Side-chain swaps in a minibinder against a fern Bet v I/Major latex protein domain

The starting design was an 82-residue helical minibinder that laid its first and third helices against a Bet v I/Major latex protein domain-containing protein from the fern family Pteridaceae. All structures and binding effects described here were computed, not measured in a laboratory.

Target sequence: MEVGGKVECAVAAKRMWKAAFEDGHTCMPKAVTHAISHVSYDGPGFSQGSLRTIHLHRSYAEHLSQEQHPQHVVYHVKEQLEKVDPQNFKMKGKFLEGGFLNILVKKYTQSVHIEGTSPNTCIVHWYVEYEALSEEHQAHILTVFQELVPLGYKAIESYLLSHDDYKE

Starting binder: SKSERIERVLEDALRVLRAVLRYAEDGDPLEPDPDDSPVVRRIFAELREIVRRRDDRGEAVAALLGFVVINFLARLVRADRD

Structure prediction before any mutation:
Amino acid sequence: MEVGGKVECAVAAKRMWKAAFEDGHTCMPKAVTHAISHVSYDGPGFSQGSLRTIHLHRSYAEHLSQEQHPQHVVYHVKEQLEKVDPQNFKMKGKFLEGGFLNILVKKYTQSVHIEGTSPNTCIVHWYVEYEALSEEHQAHILTVFQELVPLGYKAIESYLLSHDDYKE
Amino acid sequence: SKSERIERVLEDALRVLRAVLRYAEDGDPLEPDPDDSPVVRRIFAELREIVRRRDDRGEAVAALLGFVVINFLARLVRADRD
Repeated sequence: MEVGGKVECAVAAKRMWKAAFEDGHTCMPKAVTHAISHVSYDGPGFSQGSLRTIHLHRSYAEHLSQEQHPQHVVYHVKEQLEKVDPQNFKMKGKFLEGGFLNILVKKYTQSVHIEGTSPNTCIVHWYVEYEALSEEHQAHILTVFQELVPLGYKAIESYLLSHDDYKE
Repeated sequence: SKSERIERVLEDALRVLRAVLRYAEDGDPLEPDPDDSPVVRRIFAELREIVRRRDDRGEAVAALLGFVVINFLARLVRADRD
């Protein structure tokens, strides 16, 4: 099964590639401070063969209430980087732990290509291959990926439009 | 049931997402509707705090979108476990 889409961004392709992938361990915690604690690698950075782990804040619910012991779960999203082509702004990764595994899908992979459309604009082409955990979740899976994947890129775009990171 | 809990989380996610998009596009206030659930109301309170702590709308939008993604992933994990 596949789902995909396009995200139009008002930043150069190289800027988006650096922020979201190549230097994502620096950018993501700054761009989505409430959500991402840090990013780590098993391997030499964002490169083919590395394992990338995005670590999420476990205490987000504690910001909401101080009179209760909030229920929270420390979790991460781990991805095996199967292909990384920085010259063409392309990557492919297989998710190994966390995320939607064993909630909506048995397994899933992402493929991303960032296409420059002007010196200061790009299109992020994304698609996800997945095996649904059950047939009845199929519509939910499509909704989740179609709505949530673009939000990640739009959050990074919003950060970049307000800062000078990776301008060259 | 698990399926019903997951469906509820997704419905809440869409409700909150639409509000954030209206804030990003038009500057609409991040306020709940009278018949929103207590969960949705608490999420809106957190969104308003995120906006209050920032002077720049671009930074606020980035933080709001990141929070929405992570908050609903966390709630999906909890819904699956219960």

The binder's first helix ran along a target helix, from His140 to Leu151. Its third helix met the continuation of that stretch and reached across to target Ala35, Leu56 and a loop bearing Phe100 and Ile103. Each mutant was compared with the parent, meaning the best design so far. All swaps were in the binder.

The first mutant, Leu10His, replaced a first-helix leucine that rested on target His140 and Val144. Predicted affinity went down. No reliable bound arrangement emerged, perhaps because a polar ring was a poor substitute for leucine against the valine.

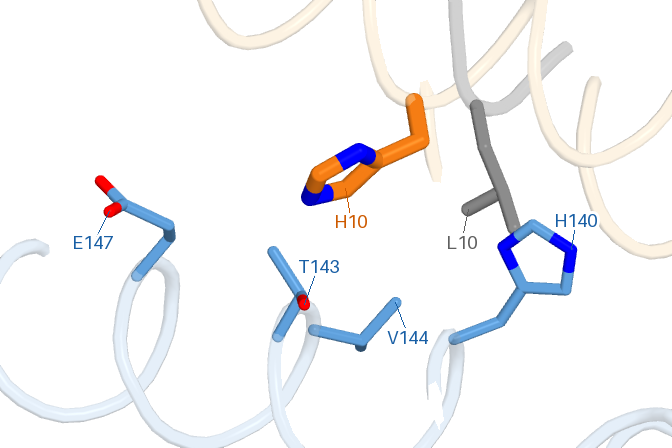
Leu10His near target His140, Thr143, Val144 and Glu147, with the old side chain gray, the new one orange and target residues blue. Here and below, any dashes link polar atoms that lie close in one sampled model; the text follows the consensus of the predictions, so the two can differ.

Leu76Gly removed a third-helix side chain that touched target Phe100 and Ile103. With this swap, the binder was predicted to grip less well. Its placement became uncertain; glycine would leave those hydrophobic residues uncovered and could also loosen the helix.

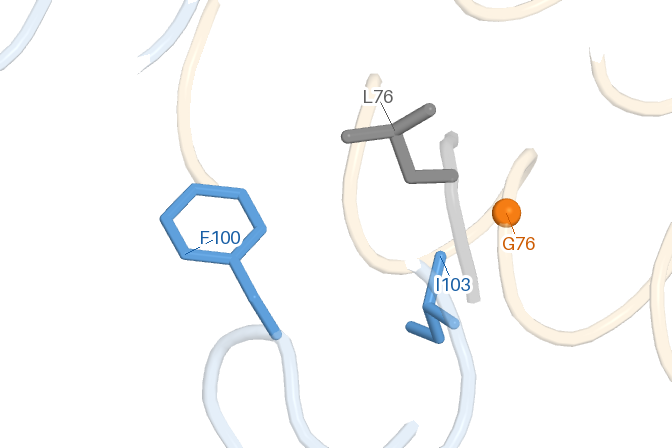
Leu76Gly beside target Phe100 and Ile103.

Leu76Phe put an aromatic ring in place of the same leucine, next to target Phe100 and Ile103. The mutant's computed affinity decreased. It too could not be placed with confidence, suggesting that shape mattered here as well as hydrophobicity.

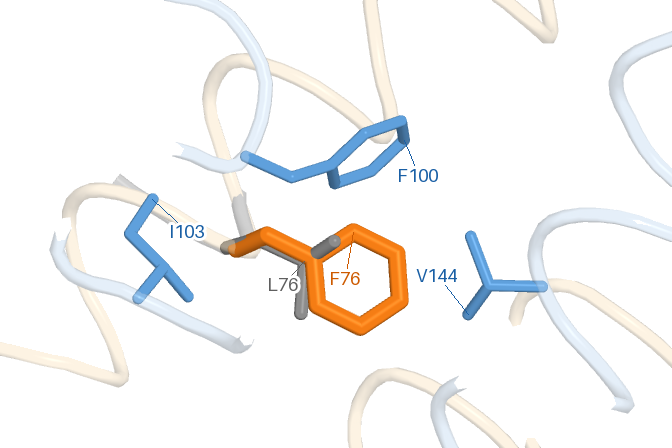
Leu76Phe, overlaid on the parent's pose, with target Phe100, Ile103 and Val144.

Gly58Ile added bulk where the third helix only grazed target Ser158, Tyr159 and Ser162. The modelled binder bound about equally well, and the parent stayed. Isoleucine leaned on target Ser158, but gains elsewhere came with losses, including the hydrogen bond from binder Asp56 to target Ser162.

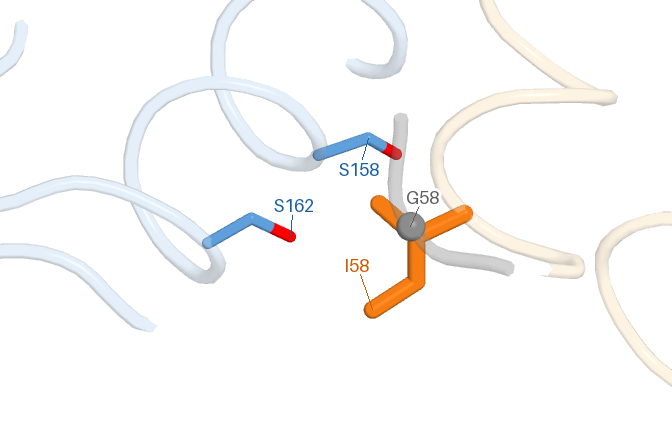
Gly58Ile with target Ser158 and Ser162.

The next mutant combined Leu10Gly, Ala62Leu and Arg78Lys. The old residues had touched target His140 and Val144, Ala155, and Gln71, respectively. Predicted affinity fell, and no dependable complex formed in the model. Losing Leu10 would fit the earlier histidine result, but no single swap could be blamed.

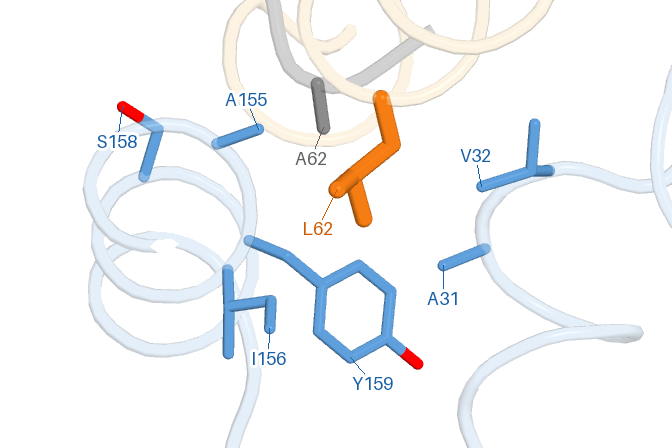
Ala62Leu among target Ala31, Val32, Ala155, Ile156, Ser158 and Tyr159.

Glu11Arg, Glu46Arg and Leu76Ala also came together. Glu11 had no steady partner, Glu46 in the second helix brushed target His63 and Leu64, and Leu76 met target Phe100 and Ile103. This binder was expected to hold the target less well. Its position was unresolved, and either the shortened side chain at 76 or the charge reversals could have contributed.

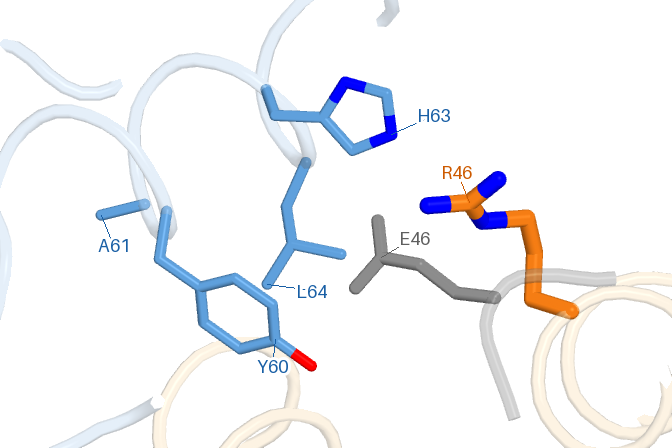
Glu46Arg near target Tyr60, Ala61, His63 and Leu64.

Leu76Lys brought a positive charge to the leucine's contact with target Phe100 and Ile103. The mutant's predicted affinity dropped, again without a trustworthy pose. Smaller, aromatic and charged replacements had all fared worse, suggesting that this patch suited a medium-sized aliphatic side chain.

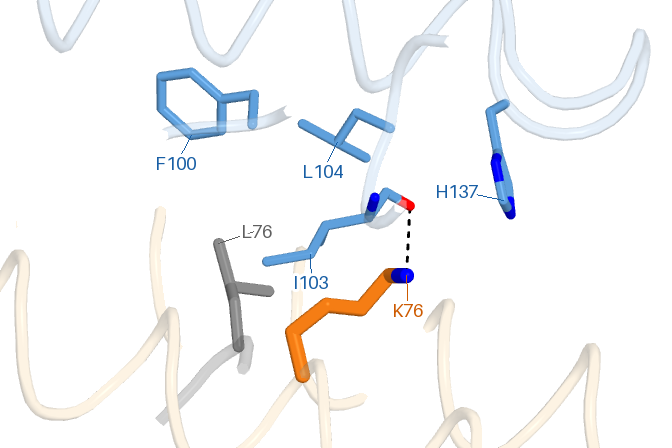
Leu76Lys with target Phe100, Ile103, Leu104 and His137.

Arg78Tyr changed a residue late in the third helix that lay against target Gln71. In the prediction, the binder bound equally well, so the swap was not kept. Tyrosine met target Ser65, Gln68 and His69 instead, apparently trading one polar surface for another of similar value.

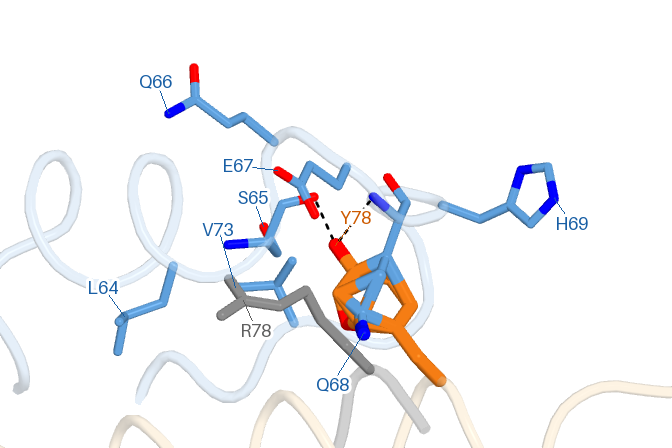
Arg78Tyr along the target stretch from Leu64 to His69, with Val73.

Val77Asn replaced a valine that made only glancing contact with target Val73 and Ile103. Computed affinity went up, and this mutant became the parent. Asparagine reached target His72, while binder Ser3 and Glu7 gained hydrogen bonds to target His137 and His140. Other contacts were lost, including that of binder Leu65 with target Ala155, so the benefit may have come from the whole binder settling differently.

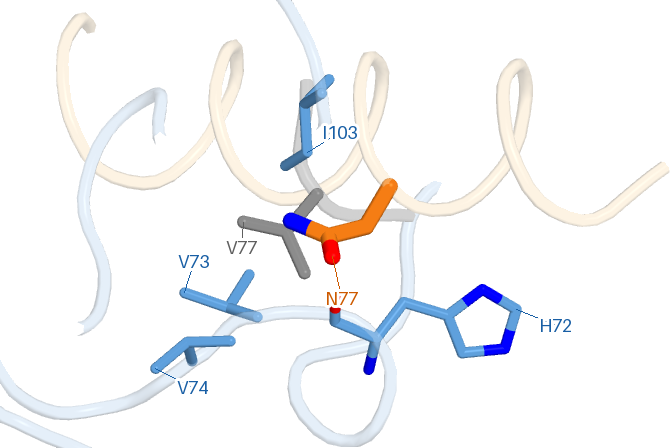
Val77Asn with target His72, Val73, Val74 and Ile103.

Ala74Arg lengthened a third-helix side chain that scarcely reached target Gln68 and Val73. With it, the binder was predicted to grip better, and the swap was carried forward. Arginine lay against target Tyr75, and binder Ile50 and Ile70 picked up target Tyr60 and Ser59. Its length probably let it bridge a gap that alanine could not.

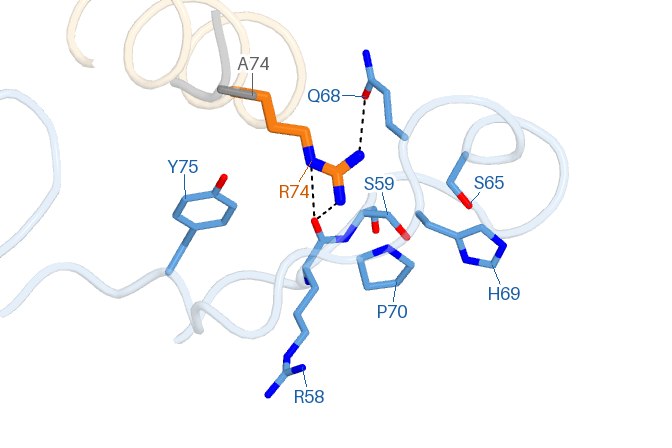
Ala74Arg among target Arg58, Ser59, Ser65, Gln68, His69, Pro70 and Tyr75.

Leu21Glu put an acid in the first helix where leucine touched target Leu151. The mutant's modelled affinity decreased sharply. No convincing binding mode remained, plausibly because the swap removed a hydrophobic contact and set a negative charge near target Glu147.

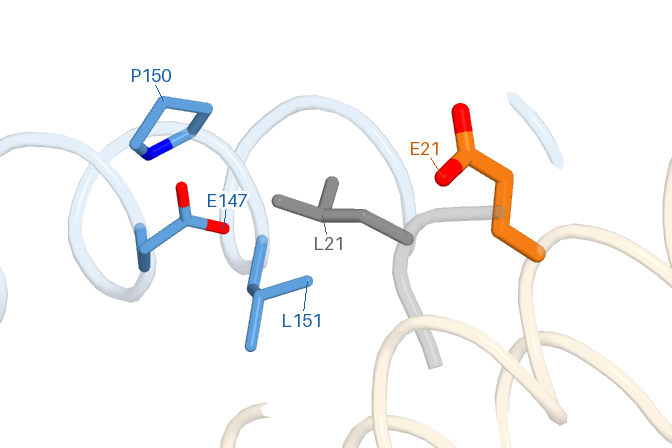
Leu21Glu near target Glu147, Pro150 and Leu151.

Leu65Phe enlarged a third-helix residue whose partner was target Leu151. With phenylalanine there, the binder was expected to bind far better, and it became the new parent. The ring kept target Leu151 and added Val32, Leu148, Gly152 and Ala155. The small glycine and alanine seemed to leave a hydrophobic hollow that leucine had only partly filled.

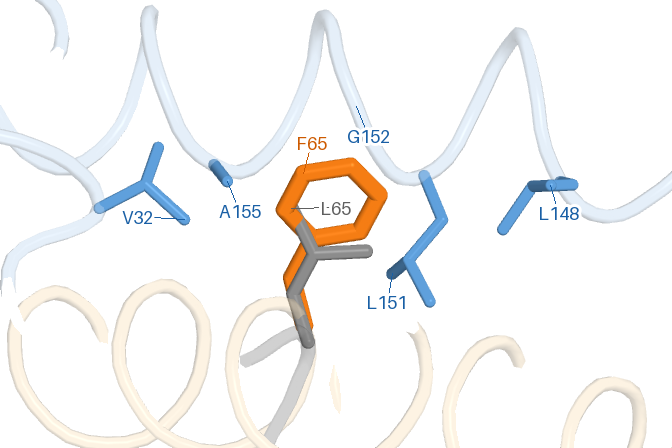
Leu65Phe with target Val32, Leu148, Leu151, Gly152 and Ala155.

Ile70Glu introduced a charge where the third helix met target Ala35 and Ser59. Predicted affinity went down. Glutamate touched target Ala61 in place of those partners, and although binder Asp56 regained its hydrogen bond to target Ser162, that apparently did not make up for the lost nonpolar contact.

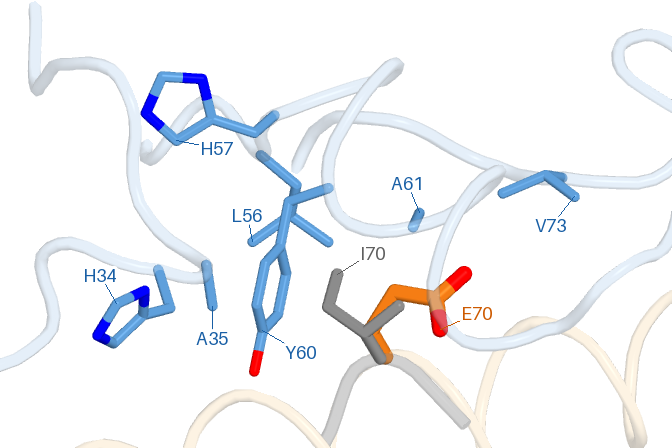
Ile70Glu among target His34, Ala35, Leu56, His57, Tyr60, Ala61 and Val73.

Phe72Tyr added a hydroxyl to a third-helix ring seated against target Phe100 and Val144. With this swap, the computed grip was far weaker. Tyrosine found no steady partner, binder Leu76 lost target Ile103, and binder Glu7 no longer rested on target His137. The site probably had neither room nor a hydrogen-bond partner for the hydroxyl.

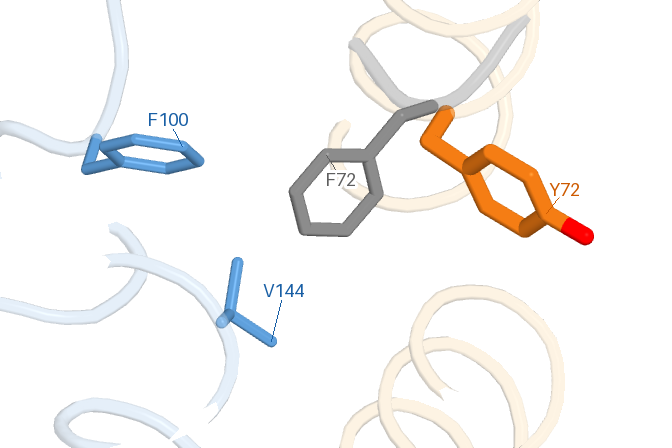
Phe72Tyr with target Phe100 and Val144.

Ile6Tyr changed an early first-helix residue that touched target His137. The mutant's predicted affinity fell steeply. Tyrosine kept that contact, lay against target Ile103 and hydrogen-bonded to its backbone, and new contacts appeared along the third helix. However, binder Ser3 lost its backbone hydrogen bond to target His137, and binder Glu7 lost both its contact there and its hydrogen bond to target His140. The larger ring may have pushed this end of the helix out of position.

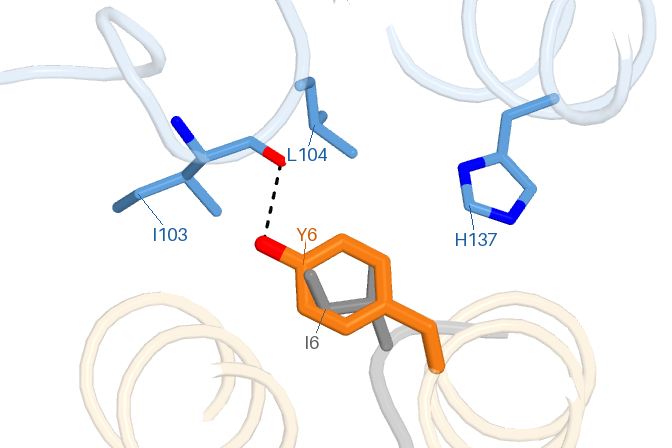
Ile6Tyr with target Ile103, Leu104 and His137.

Arg8Ala, Leu17Met and Leu21Arg were made together in the first helix. Arg8 had no steady partner, Leu17 touched target Glu147 and Leu148, and Leu21 touched target Glu147 and Leu151. This binder was predicted to bind better, and all three swaps were kept. Ala8 remained without a partner, Met17 preserved the leucine's contacts, and Arg21 gave up target Leu151 but formed a salt bridge with Glu147. Set beside Leu21Glu, this suggested that the sign of the charge mattered at 21, although the arginine was never tested alone.

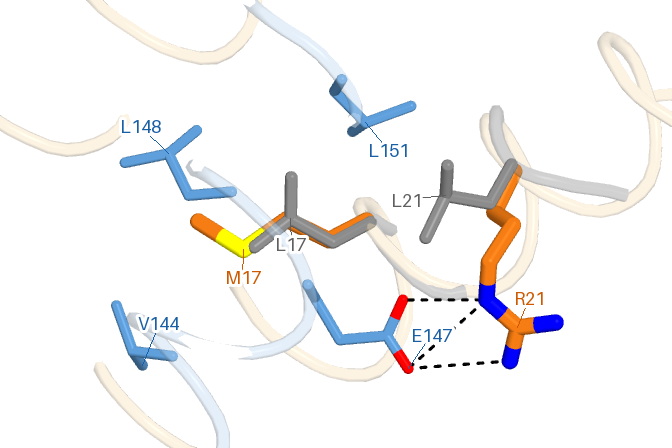
Leu17Met and Leu21Arg with target Val144, Glu147, Leu148 and Leu151.

Gly58Asn placed an amide where glycine just skimmed target Ser158. Computed affinity held about level, and the parent stayed. Asparagine rested on target Ser158 and hydrogen-bonded to Ser162, while binder Phe65 lost target Leu148. As with isoleucine, extra contact at this edge seemed to be offset elsewhere.

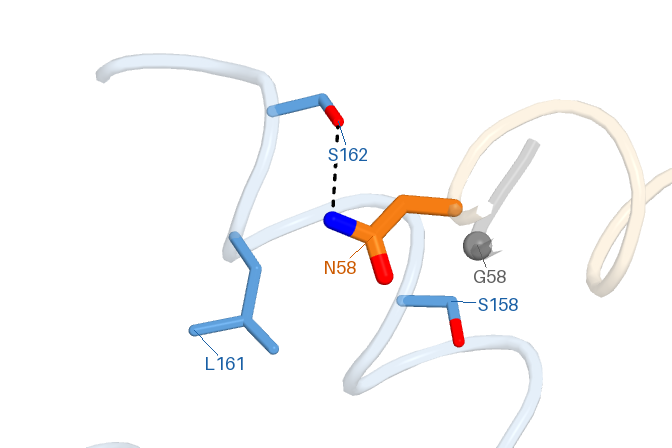
Gly58Asn with target Ser158, Leu161 and Ser162.

The best design overall carried Arg8Ala, Leu17Met, Leu21Arg, Leu65Phe, Ala74Arg and Val77Asn. It was predicted to bind far better than the start, with a confidently modelled interface. In that model, binder Arg74 lay against target Pro70 and Asn77 had no steady partner, so the contacts first seen for those swaps did not fully explain their value.

Final binder: SKSERIEAVLEDALRVMRAVRRYAEDGDPLEPDPDDSPVVRRIFAELREIVRRRDDRGEAVAALFGFVVINFLRRLNRADRD

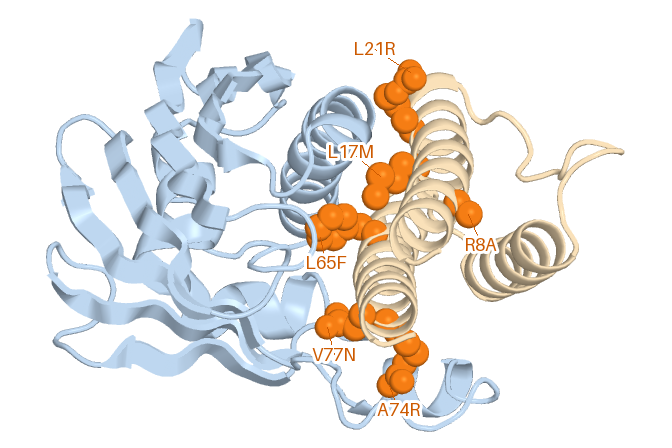
The final complex, with the target pale blue, the binder pale orange and side chains that differ from the start shown as orange spheres.

For this target, the predictions favored a closely fitted hydrophobic center on the binder's third helix: phenylalanine at 65 in the hollow by target Leu151 and Gly152, isoleucine at 70 against target Ala35, phenylalanine at 72 between target Phe100 and Val144, and leucine at 76 against target Phe100 and Ile103. On the first helix, they favored leucine at 10, isoleucine at 6, and intact hydrogen bonds from Ser3 and Glu7 to target His137 and His140. Target Glu147 appeared to suit positive partners, with binder Arg18 and Arg21 both forming salt bridges to it. Arginine at 74 and asparagine at 77 helped in the models, while the swaps tried alone at 58 and 78 made little difference. The predictions argued against acids at 21 or 70, tyrosine at 6 or 72, and replacing the leucines at 10 and 76.